Client: The target is a flavodoxin family protein from an unclassified Sphingomonas: MAAGDERTRRITLISGSARTDGHTGALVAYLSGKLGARAQHVDLSTLTVAPFDYARHDDRDDFRSVVTMMLESQDIVFATPVYWYAMSAPLKAFFDRLTDLLLDPVDRTSGRALAGRSVWLLATGADRSMPPGFEVPFKRTARYFRMVWRQSFYVEWINGAPLPPAGRAEMDKLANLIIAQ

The starting design is an antibody Fv: VH: DVQLQESGPSLVKPSQTLSLTCSVTGDEVELGHWSWIRKFPGNRLEYMGYVILEGITGYNPSLKSRISITRDTSKNQYYLDLNSVTTEDTATYYCANDPFDYWGQGTLVTVSA VL: DIVLTQSPATLSVTPGNSVSLSCRASQSIDKYLHWYQQKSHESPRLLIKYASELHSGIPSRFRGRGRGTRFRLSINSVETEDFGMYFCQQTRTNNLTFGGGTKLEIK

The two are predicted to dock like this:
């Protein structure tokens, strides 16, 4: 966590990629630069978040640490490439693990504490637009935990190209909306 | 304000199924934890179970073979079914949210022939 | 199952005096112990959550303390509206359990 004014809004950027996808990471790096010391970044591809398991409740992986970072922030940004019309596998694994916040007697307190925090979505892909319905799992999950769904952002980014100016414009808009809150 | 209200029969015969409804206002049954608790004569409270996201349930092991808790999000209600009741199931039945800051008024159910 | 043992079963007190109610868990439940009041013909009312956190709207004369296996509920200067049943409840495990209760009655 970067040093900053404790009374300013804090933001957790949670990104996931199934492999070395530079696009999502690059967008998050740009956005993080715009948000400055307010932002902290979680790259799920560098962490261990085991798949959800009804039978296993002794988790010594990174799931709880990510939830703790979310609880330190007023704004949560989920960042993901579009893989097969859906979020990346690492991000989906994290979402599945949110079930622990409903079922685990200790973690249930953390689940209730998410209420009121803002949720934003950043997606990127090679198509011109985000797939219809892509945001539904994010909106419904946010609503379930009584978080406030804000909006989604999509950046068309073709493999092999530099970060498009439109992508920077979308990230500037997202940063400004978060800060203006 | 969140309000919960139990409804159902006050008298059930042994071996029948006890069926109760909890109607919720001021909140959505689709969201959160929704529980059933009962109080026996003599003031003993027993947690029966809950229903949450997508109909996932958890039941008191002592009731597991006889209990079903379901929900209907379109009616904003959730339900208790307790099969094969005996006179030992006579109790006041409460619906409540988790973390139990809202309770229904309770409904007395007597099991007798 | 985690057994919660409340003592005494009945506690008689003159209004204005202070009392302390005990709840003991059969194994450690850390801070996951909650206290409820139930008056005649009413539903249970949450008083204290997580051993020591006063629930919204509950008078400050109520105080909870404890951790692990031993917990107490204190009522400073008991008022006439405080008489009734008091229950402890644990949420450390998914099989939630309640104590047997303490009846607080006028001396």
């Amino acid at each position: 966590m970067a040093a900053g004014d404790e009374r300013t809004r804090r933001i957790t950027l949670i990104s996931g990629s199934a492999r070395t996808d530079g696009h999502t990471g690059a967008l998050v790096a740009y956005l993080s630069g715009k948000l400055g010391a307010r932002a902290q970044h979680v790259d799920l591809s560098t962490l261990t978040v085991a798949p959800f398991d009804y039978a296993r409740h002794d988790d010594r992986d990174d799931f709880r640490s990510v939830v703790t970072m979310m609880l330190e922030s007023q704004d949560i940004v989920f960042a993901t490439p579009v893989y097969w019309y859906a979020m990346s596998a690492p991000l989906k694994a994290f979402f599945d693990r949110l079930t622990d916040l409903l079922l685990d007697p200790v973690d249930r307190t953390s689940g209730r504490a998410l209420a009121g925090r803002s949720v934003w979505l950043l997606a990127t892909g090679a198509d011109r637009s985000m797939p219809p319905g892509f945001e539904v799992p994010f909106k419904r999950t946010a609503r379930y935990f009584r978080m406030v769904w804000r909006q989604s952002f999509y950046v068309e980014w073709i493999n092999g190209a530099p970060l498009p100016p439109a992508g920077r414009a979308e990230m500037d808009k997202l940063a400004n909306l978060i800060i203006a809150q | 304000d969140v309000q919960l209200q139990e409804s159902g029969p006050s008298l059930v015969k042994p071996s029948q199924t006890l069926s109760l409804t909890c109607s919720v206002t001021g909140d959505e049954v689709e969201l959160g934890h929704w529980s059933w608790i009962r109080k026996f004569p003599g003031n003993r409270l027993e947690y029966m179970g809950y229903v949450i996201l997508e109909g996932i349930t958890g039941y008191n092991p002592s009731l597991k073979s006889r209990i079903s808790i379901t929900r209907d999000t379109s009616k904003n209600q959730y339900y208790l079914d307790l099969n094969s009741v005996t006179t030992e199931d006579t109790a006041t039945y409460y619906c409540a949210n988790d973390p139990f800051d809202y309770w229904g008024q309770g409904t007395l159910v007597t099991v007798s022939a | 199952d985690i057994v919660l043992t409340q003592s005494p079963a009945t506690l008689s007190v003159t209004p204005g005096n202070s009392v302390s109610l005990s709840c003991r868990a059969s194994q450690s439940i850390d801070k996951y112990l909650h206290w409820y009041q139930q008056k005649s013909h009413e539903s249970p009312r949450l008083l204290i959550k997580y051993a020591s956190e006063l629930h919204s709207g509950i008078p400050s004369r109520f105080r909870g303390r404890g951790r692990g296996t031993r917990f107490r509920l204190s009522i400073n200067s008991v008022e006439t509206e405080d008489f009734g049943m008091y229950f402890c409840q644990q949420t450390r495990t998914n099989n939630l359990t309640f104590g047997g209760g303490t009846k607080l009655e006028i001396k």

How does it sit?

Consultant: Every structure and binding outcome here is computed, not measured. Numbering is sequential along each chain; binder residues are marked VH or VL, and unmarked ones are the target's.

In CDR-H1, VH Asp27, VH Glu28 and VH Glu30 form salt bridges with Arg146, Arg143 and Arg140, respectively. In CDR-H3, VH Asp98 pairs with Arg108 and Arg112. CDR-H2 covers the helical residues Leu102, Leu103 and Tyr144, while VL lies over Pro105, Val106 and Thr109.

Client: VL Tyr50, in CDR-L2, hydrogen-bonds to Thr109 and Arg112. What does VL Tyr50Arg do?

Consultant: Predicted affinity is far lower, and no reliable pose emerges. A positive charge beside Arg112 is probably repelled.

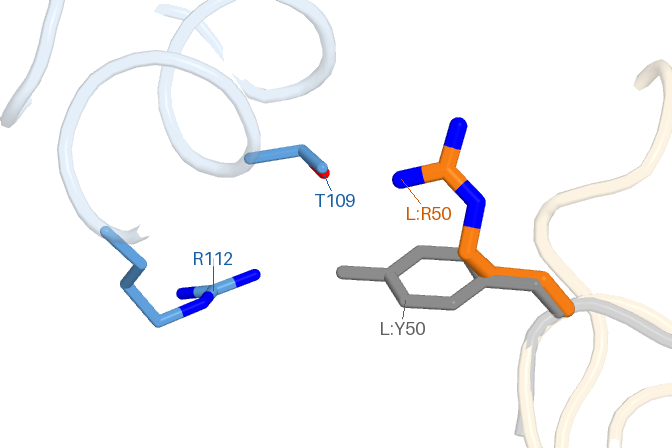
VL Tyr50Arg overlaid on the earlier pose near Thr109 and Arg112, with the old side chain gray, the new one orange and target residues blue. Dashes in these pictures mark polar contacts in a single prediction; some don't hold up in repeat predictions, and the text doesn't count them.

Client: And VL Tyr50Glu, at the same spot?

Consultant: Predicted affinity is about the same, so the starting design remains the current lead. Glutamate keeps the bond to Thr109 but not Arg112, and the VH Leu31 backbone gains one to Arg146. This site seems to tolerate negative charge better than positive.

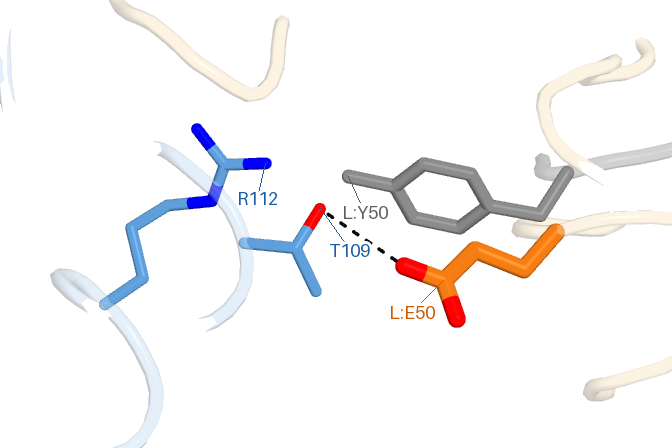
VL Tyr50Glu beside Thr109 and Arg112.

Client: VL Arg92, in CDR-L3, rests against Val106. How about VL Arg92His?

Consultant: It is strongly disfavored by the calculation, with no dependable binding pose. Histidine may lack the reach to cover Val106.

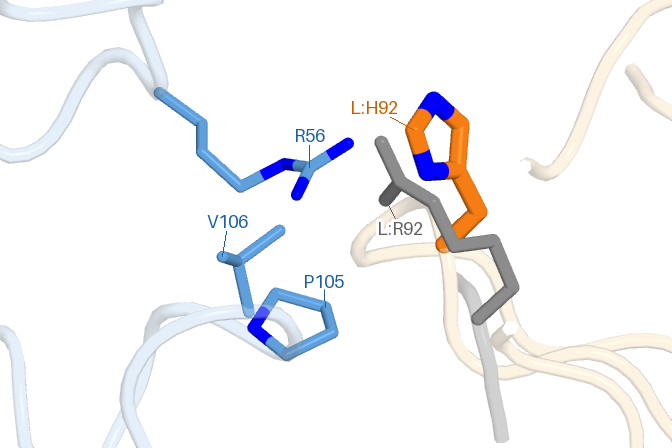
VL Arg92His near Pro105 and Val106.

Client: VH His33 lies against Arg108 and hydrogen-bonds to it. What happens with VH His33Phe?

Consultant: This mutant is expected to be a much weaker binder. Its placement is uncertain, but phenylalanine's ring cannot make that hydrogen bond, which may explain the loss.

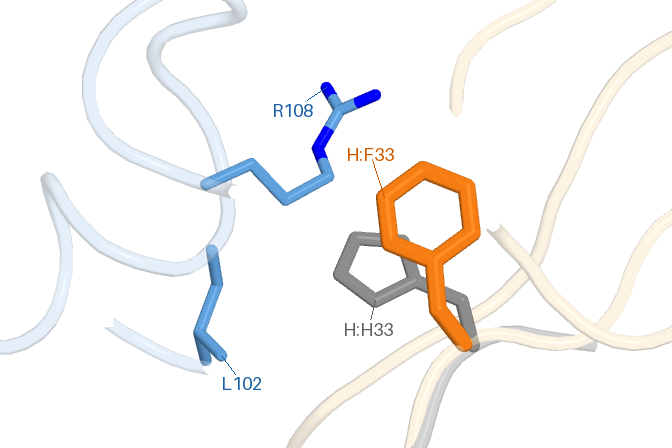
VH His33Phe with Leu102 and Arg108.

Client: What about VH Ile52Phe with VH Asp98Glu? The isoleucine touches Leu102 and Leu103, and the aspartate pairs with Arg108 and Arg112.

Consultant: The pair underperforms badly in silico and yields no trustworthy pose. Enlarging both side chains might crowd the interface, but neither can be blamed individually.

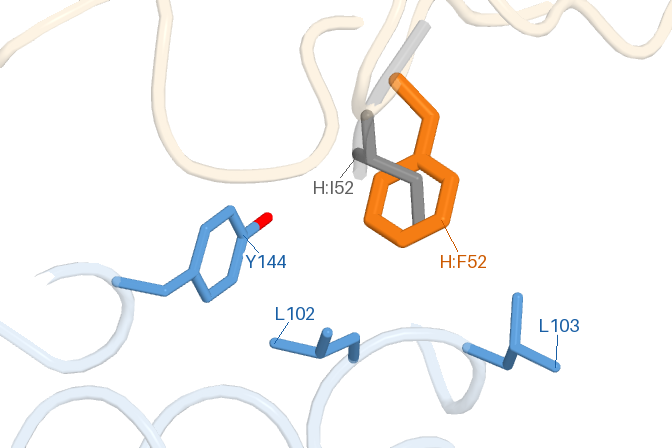
VH Ile52Phe near Leu102, Leu103 and Tyr144.

Client: Another mutant combines VH Asp27Asn, VH Asp98Asn, VL Thr93Asp and VL Leu96Ile. The original aspartates engage Arg146, Arg108 and Arg112, the threonine grazes Pro105, and the leucine has no consistent contact.

Consultant: Predicted affinity is much lower, and the complex is poorly defined. Neutralizing two acids that face arginines is a plausible cause, though the VL replacements could contribute.

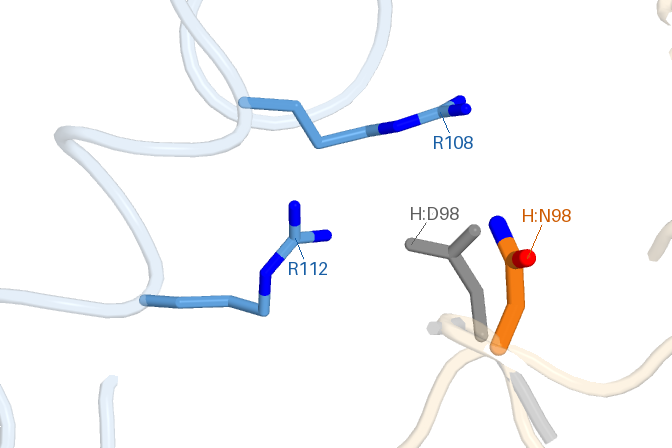
VH Asp98Asn overlaid on the earlier pose beside Arg108 and Arg112.

Client: What of VH Leu53Phe, VH Ile56Arg, VH Asp98Glu and VL Thr91Val? The leucine meets Leu102 and Tyr144, the isoleucine brushes Tyr54 and Leu103, the aspartate bridges Arg108 and Arg112, and the threonine skims Pro105.

Consultant: This mutant outperforms the starting design in silico and becomes the current lead. VH Phe53 nestles against Thr99, Leu102 and Tyr144, with a backbone hydrogen bond to Tyr144. VH Arg56 lies against Tyr54, VH Glu98 keeps only the Arg108 bridge, and VL Val91 still just skims Pro105. VH Tyr50 also settles against Arg108. Fuller packing by CDR-H2 probably helps, but no replacement is isolated.

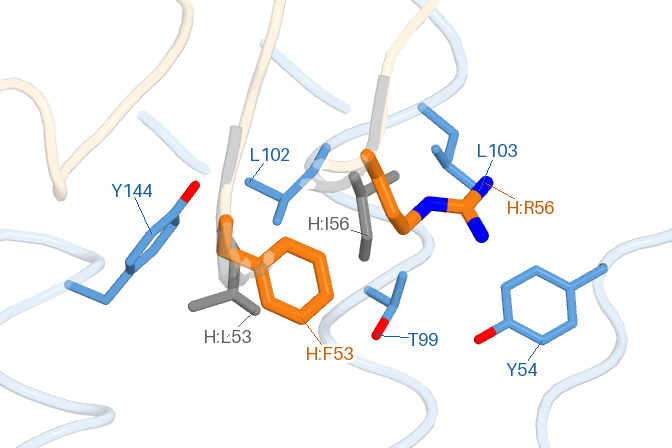
VH Leu53Phe and VH Ile56Arg among Tyr54, Thr99, Leu102, Leu103 and Tyr144.

Client: Now take VH Leu31Val, VH Tyr50His, VH Phe53Tyr and VH Glu98Asp. The leucine touches Arg143, Tyr144 and Arg146; the others sit as you just described.

Consultant: The set is heavily disfavored by the calculation. VH Tyr53 adds a hydrogen bond to Thr99 and VH Asp98 regains Arg112, but VH Val31 reaches only Tyr144 and VH His50 scarcely meets Arg108. Lost packing may outweigh the polar gains.

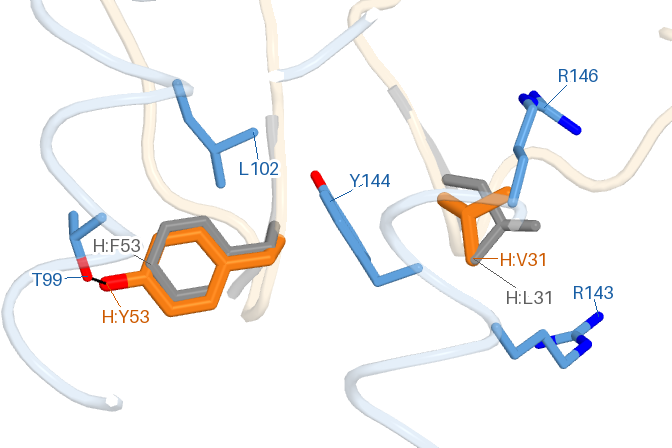
VH Phe53Tyr and VH Leu31Val with Thr99, Leu102, Arg143, Tyr144 and Arg146.

Client: And VH His33Gly with VH Tyr50Arg? In the current lead both rings touch Arg108, and the histidine hydrogen-bonds to it and to the Leu102 backbone.

Consultant: A far weaker binder is expected, with no convincing pose. Glycine removes the bonding side chain, and the new arginine may repel Arg108.

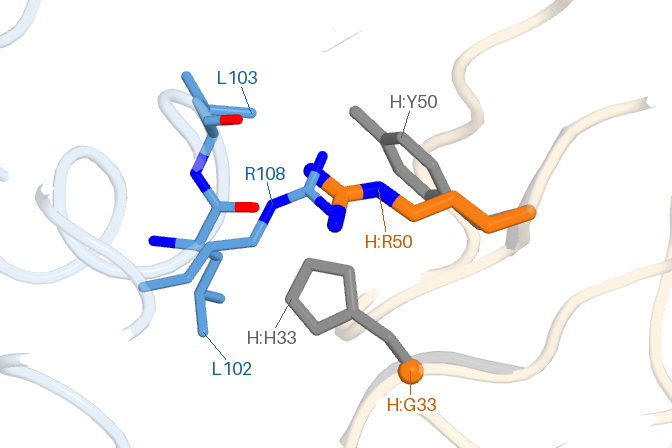
VH Tyr50Arg and VH His33Gly overlaid on the earlier pose near Leu102, Leu103 and Arg108.

Client: VL Leu96 makes no lasting target contact. What does VL Leu96Met do?

Consultant: Predicted affinity is higher, and the replacement joins the current lead. Methionine reaches Pro105, probably because it is longer and more flexible. That apparently offsets losses elsewhere: VH Tyr50 against Arg108, VH Ile52 against Leu102, and the VH Phe53 backbone bond to Tyr144.

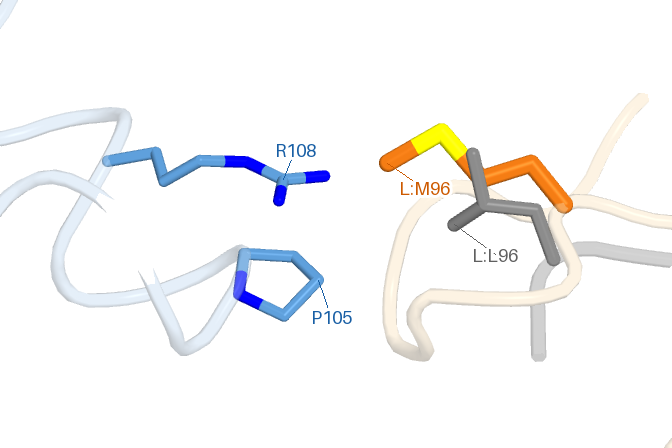
VL Leu96Met beside Pro105 and Arg108.

Client: VH Glu30 now bridges Arg140 and Arg143, while VH Tyr50 only grazes Arg108. How do VH Glu30Pro and VH Tyr50Pro fare together?

Consultant: They underperform severely in silico, leaving the pose unresolved. An acid is lost, and either proline could distort the backbone.

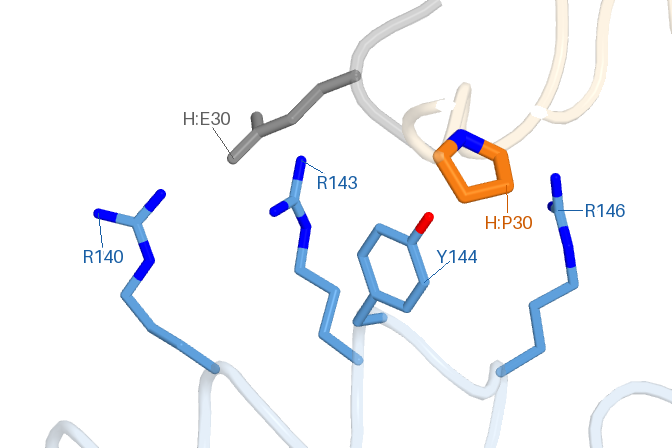
VH Glu30Pro overlaid on the earlier pose near Arg140, Arg143, Tyr144 and Arg146.

Client: What about VH Leu31Ile with VH Glu54Leu? The original leucine now contacts Tyr144 and Arg146; the glutamate has no regular target partner.

Consultant: This mutant is favored by the calculation, and both replacements carry forward. VH Ile31 sits against Arg143 and Tyr144, while VH Leu54 also lacks a partner. Arg108 gains a hydrogen bond from VH Tyr50 and packing from VH Glu98, though VH Glu30 loses its Arg143 bridge. The interface may settle differently, but the contacts don't show which replacement matters.

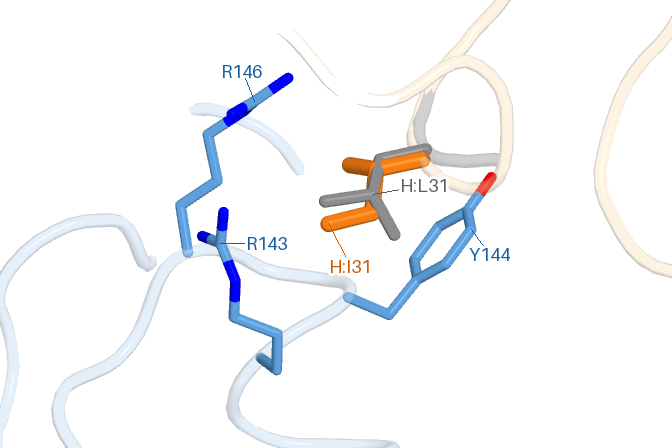
VH Leu31Ile with Arg143, Tyr144 and Arg146.

Client: VH Glu28 pairs with Arg143. And VH Glu28Asp?

Consultant: It performs about equally in silico, so the current lead stands. The salt bridge persists, suggesting that charge matters more here than length.

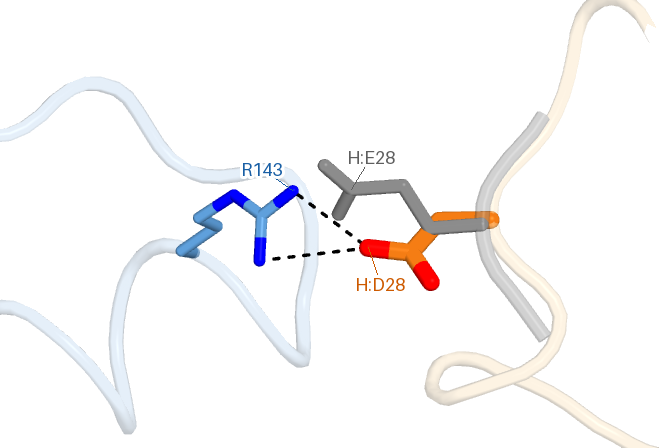
VH Glu28Asp beside Arg143.

Client: VH Ile52 now has only a glancing contact with Leu102. What does VH Ile52Phe do alone?

Consultant: It is expected to be a stronger binder and becomes the current lead. The ring covers Leu102 and Leu103, likely filling hydrophobic space. Its earlier poor showing with VH Asp98Glu, also present here, suggests that the surrounding residues matter.

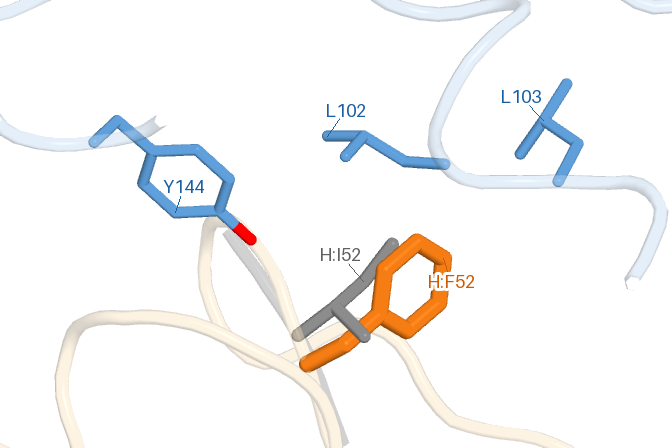
VH Ile52Phe with Leu102, Leu103 and Tyr144.

Client: Consider VH Asp27Thr, VH Phe52Tyr, VH Phe53Leu and VL Tyr50Leu. The aspartate bridges Arg146, the phenylalanines together cover Leu102, Leu103 and Tyr144, and the tyrosine hydrogen-bonds to Arg112.

Consultant: Predicted affinity is lower. The CDR-H2 replacements keep their partners, but VH Thr27 offers Arg146 only a hydrogen bond, and VL Leu50 merely brushes Thr109. Those diminished polar contacts are the likeliest cost.

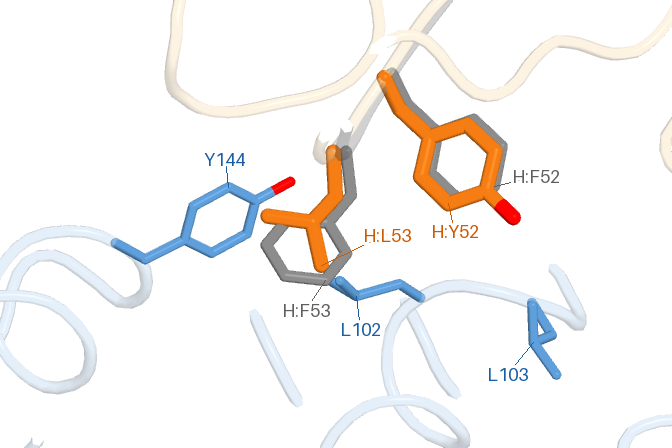
VH Phe53Leu and VH Phe52Tyr near Leu102, Leu103 and Tyr144.

Client: VL Arg92 now pairs with Asp104 as well as touching Val106. What about VL Arg92Pro?

Consultant: The calculation disfavors it sharply. Proline hardly reaches Asp104, Pro105 or Val106, and losing both the salt bridge and the packing probably explains the drop.

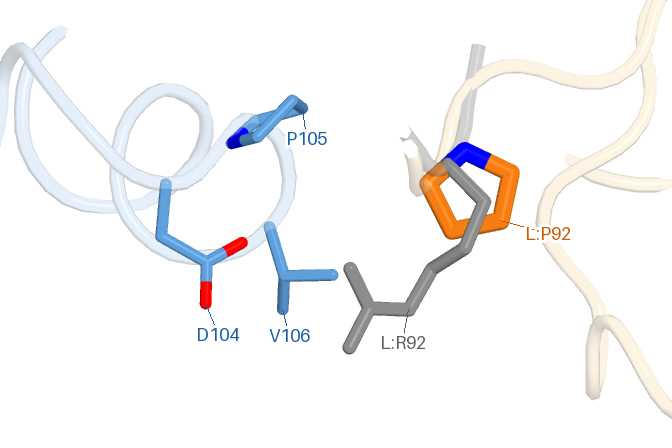
VL Arg92Pro with Asp104, Pro105 and Val106.

Client: The VH Gly32 backbone hydrogen-bonds to Tyr144. How does VH Gly32Lys fare?

Consultant: It underperforms by a wide margin in silico and cannot be placed reliably. There may be no room for a long, positive side chain near Tyr144 and Arg146.

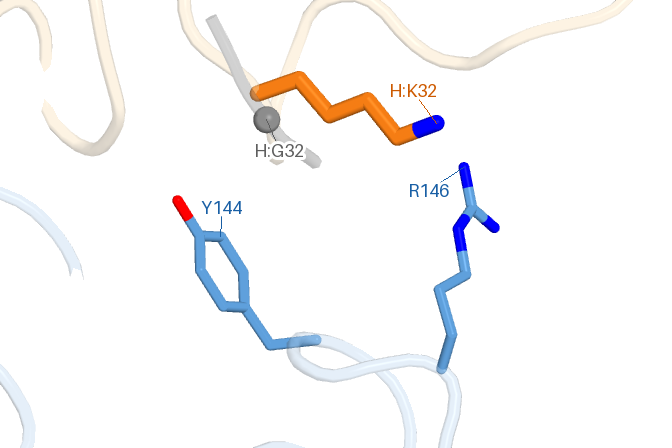
VH Gly32Lys near Tyr144 and Arg146.

Client: Which design comes out best?

Consultant: The current lead, with predicted affinity far higher than at the start and a confidently modelled interface. It carries VH Leu31Ile, VH Ile52Phe, VH Leu53Phe, VH Glu54Leu, VH Ile56Arg, VH Asp98Glu, VL Thr91Val and VL Leu96Met: VH: DVQLQESGPSLVKPSQTLSLTCSVTGDEVEIGHWSWIRKFPGNRLEYMGYVFFLGRTGYNPSLKSRISITRDTSKNQYYLDLNSVTTEDTATYYCANEPFDYWGQGTLVTVSA VL: DIVLTQSPATLSVTPGNSVSLSCRASQSIDKYLHWYQQKSHESPRLLIKYASELHSGIPSRFRGRGRGTRFRLSINSVETEDFGMYFCQQVRTNNMTFGGGTKLEIK

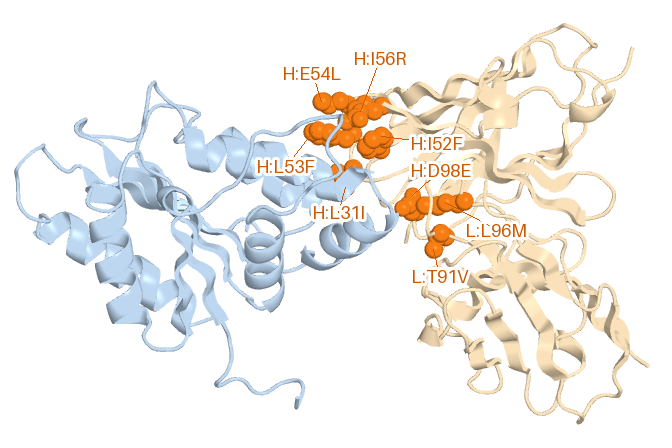
The whole final complex, with the target pale blue, the binder pale orange and side chains that differ from the start as orange spheres.

Client: So what does this target want from a binder?

Consultant: The predictions favor acids facing its arginines: VH Asp27, VH Glu28 (or aspartate) and VH Glu30 toward Arg146, Arg143 and Arg140, and VH Glu98 toward Arg108 and Arg112. They also favor hydrophobic cover, with VH Phe52 and VH Phe53 over Leu102, Leu103 and Tyr144, VH Ile31 against Tyr144, and VL Met96 on Pro105.

Hydrogen-bonding rings suit Arg108, as VH His33 and VH Tyr50 show, while VL position 50 accepts tyrosine or glutamate. VL Arg92 supplies the length and positive charge for Val106 and Asp104.

The predictions argue against positive charge near Arg112, lysine in place of VH Gly32, a nonpolar ring at VH position 33, and shortening VL Arg92. Neutralizing the interface acids or putting proline into the VH contact positions also looks costly, though that evidence comes only from combined replacements.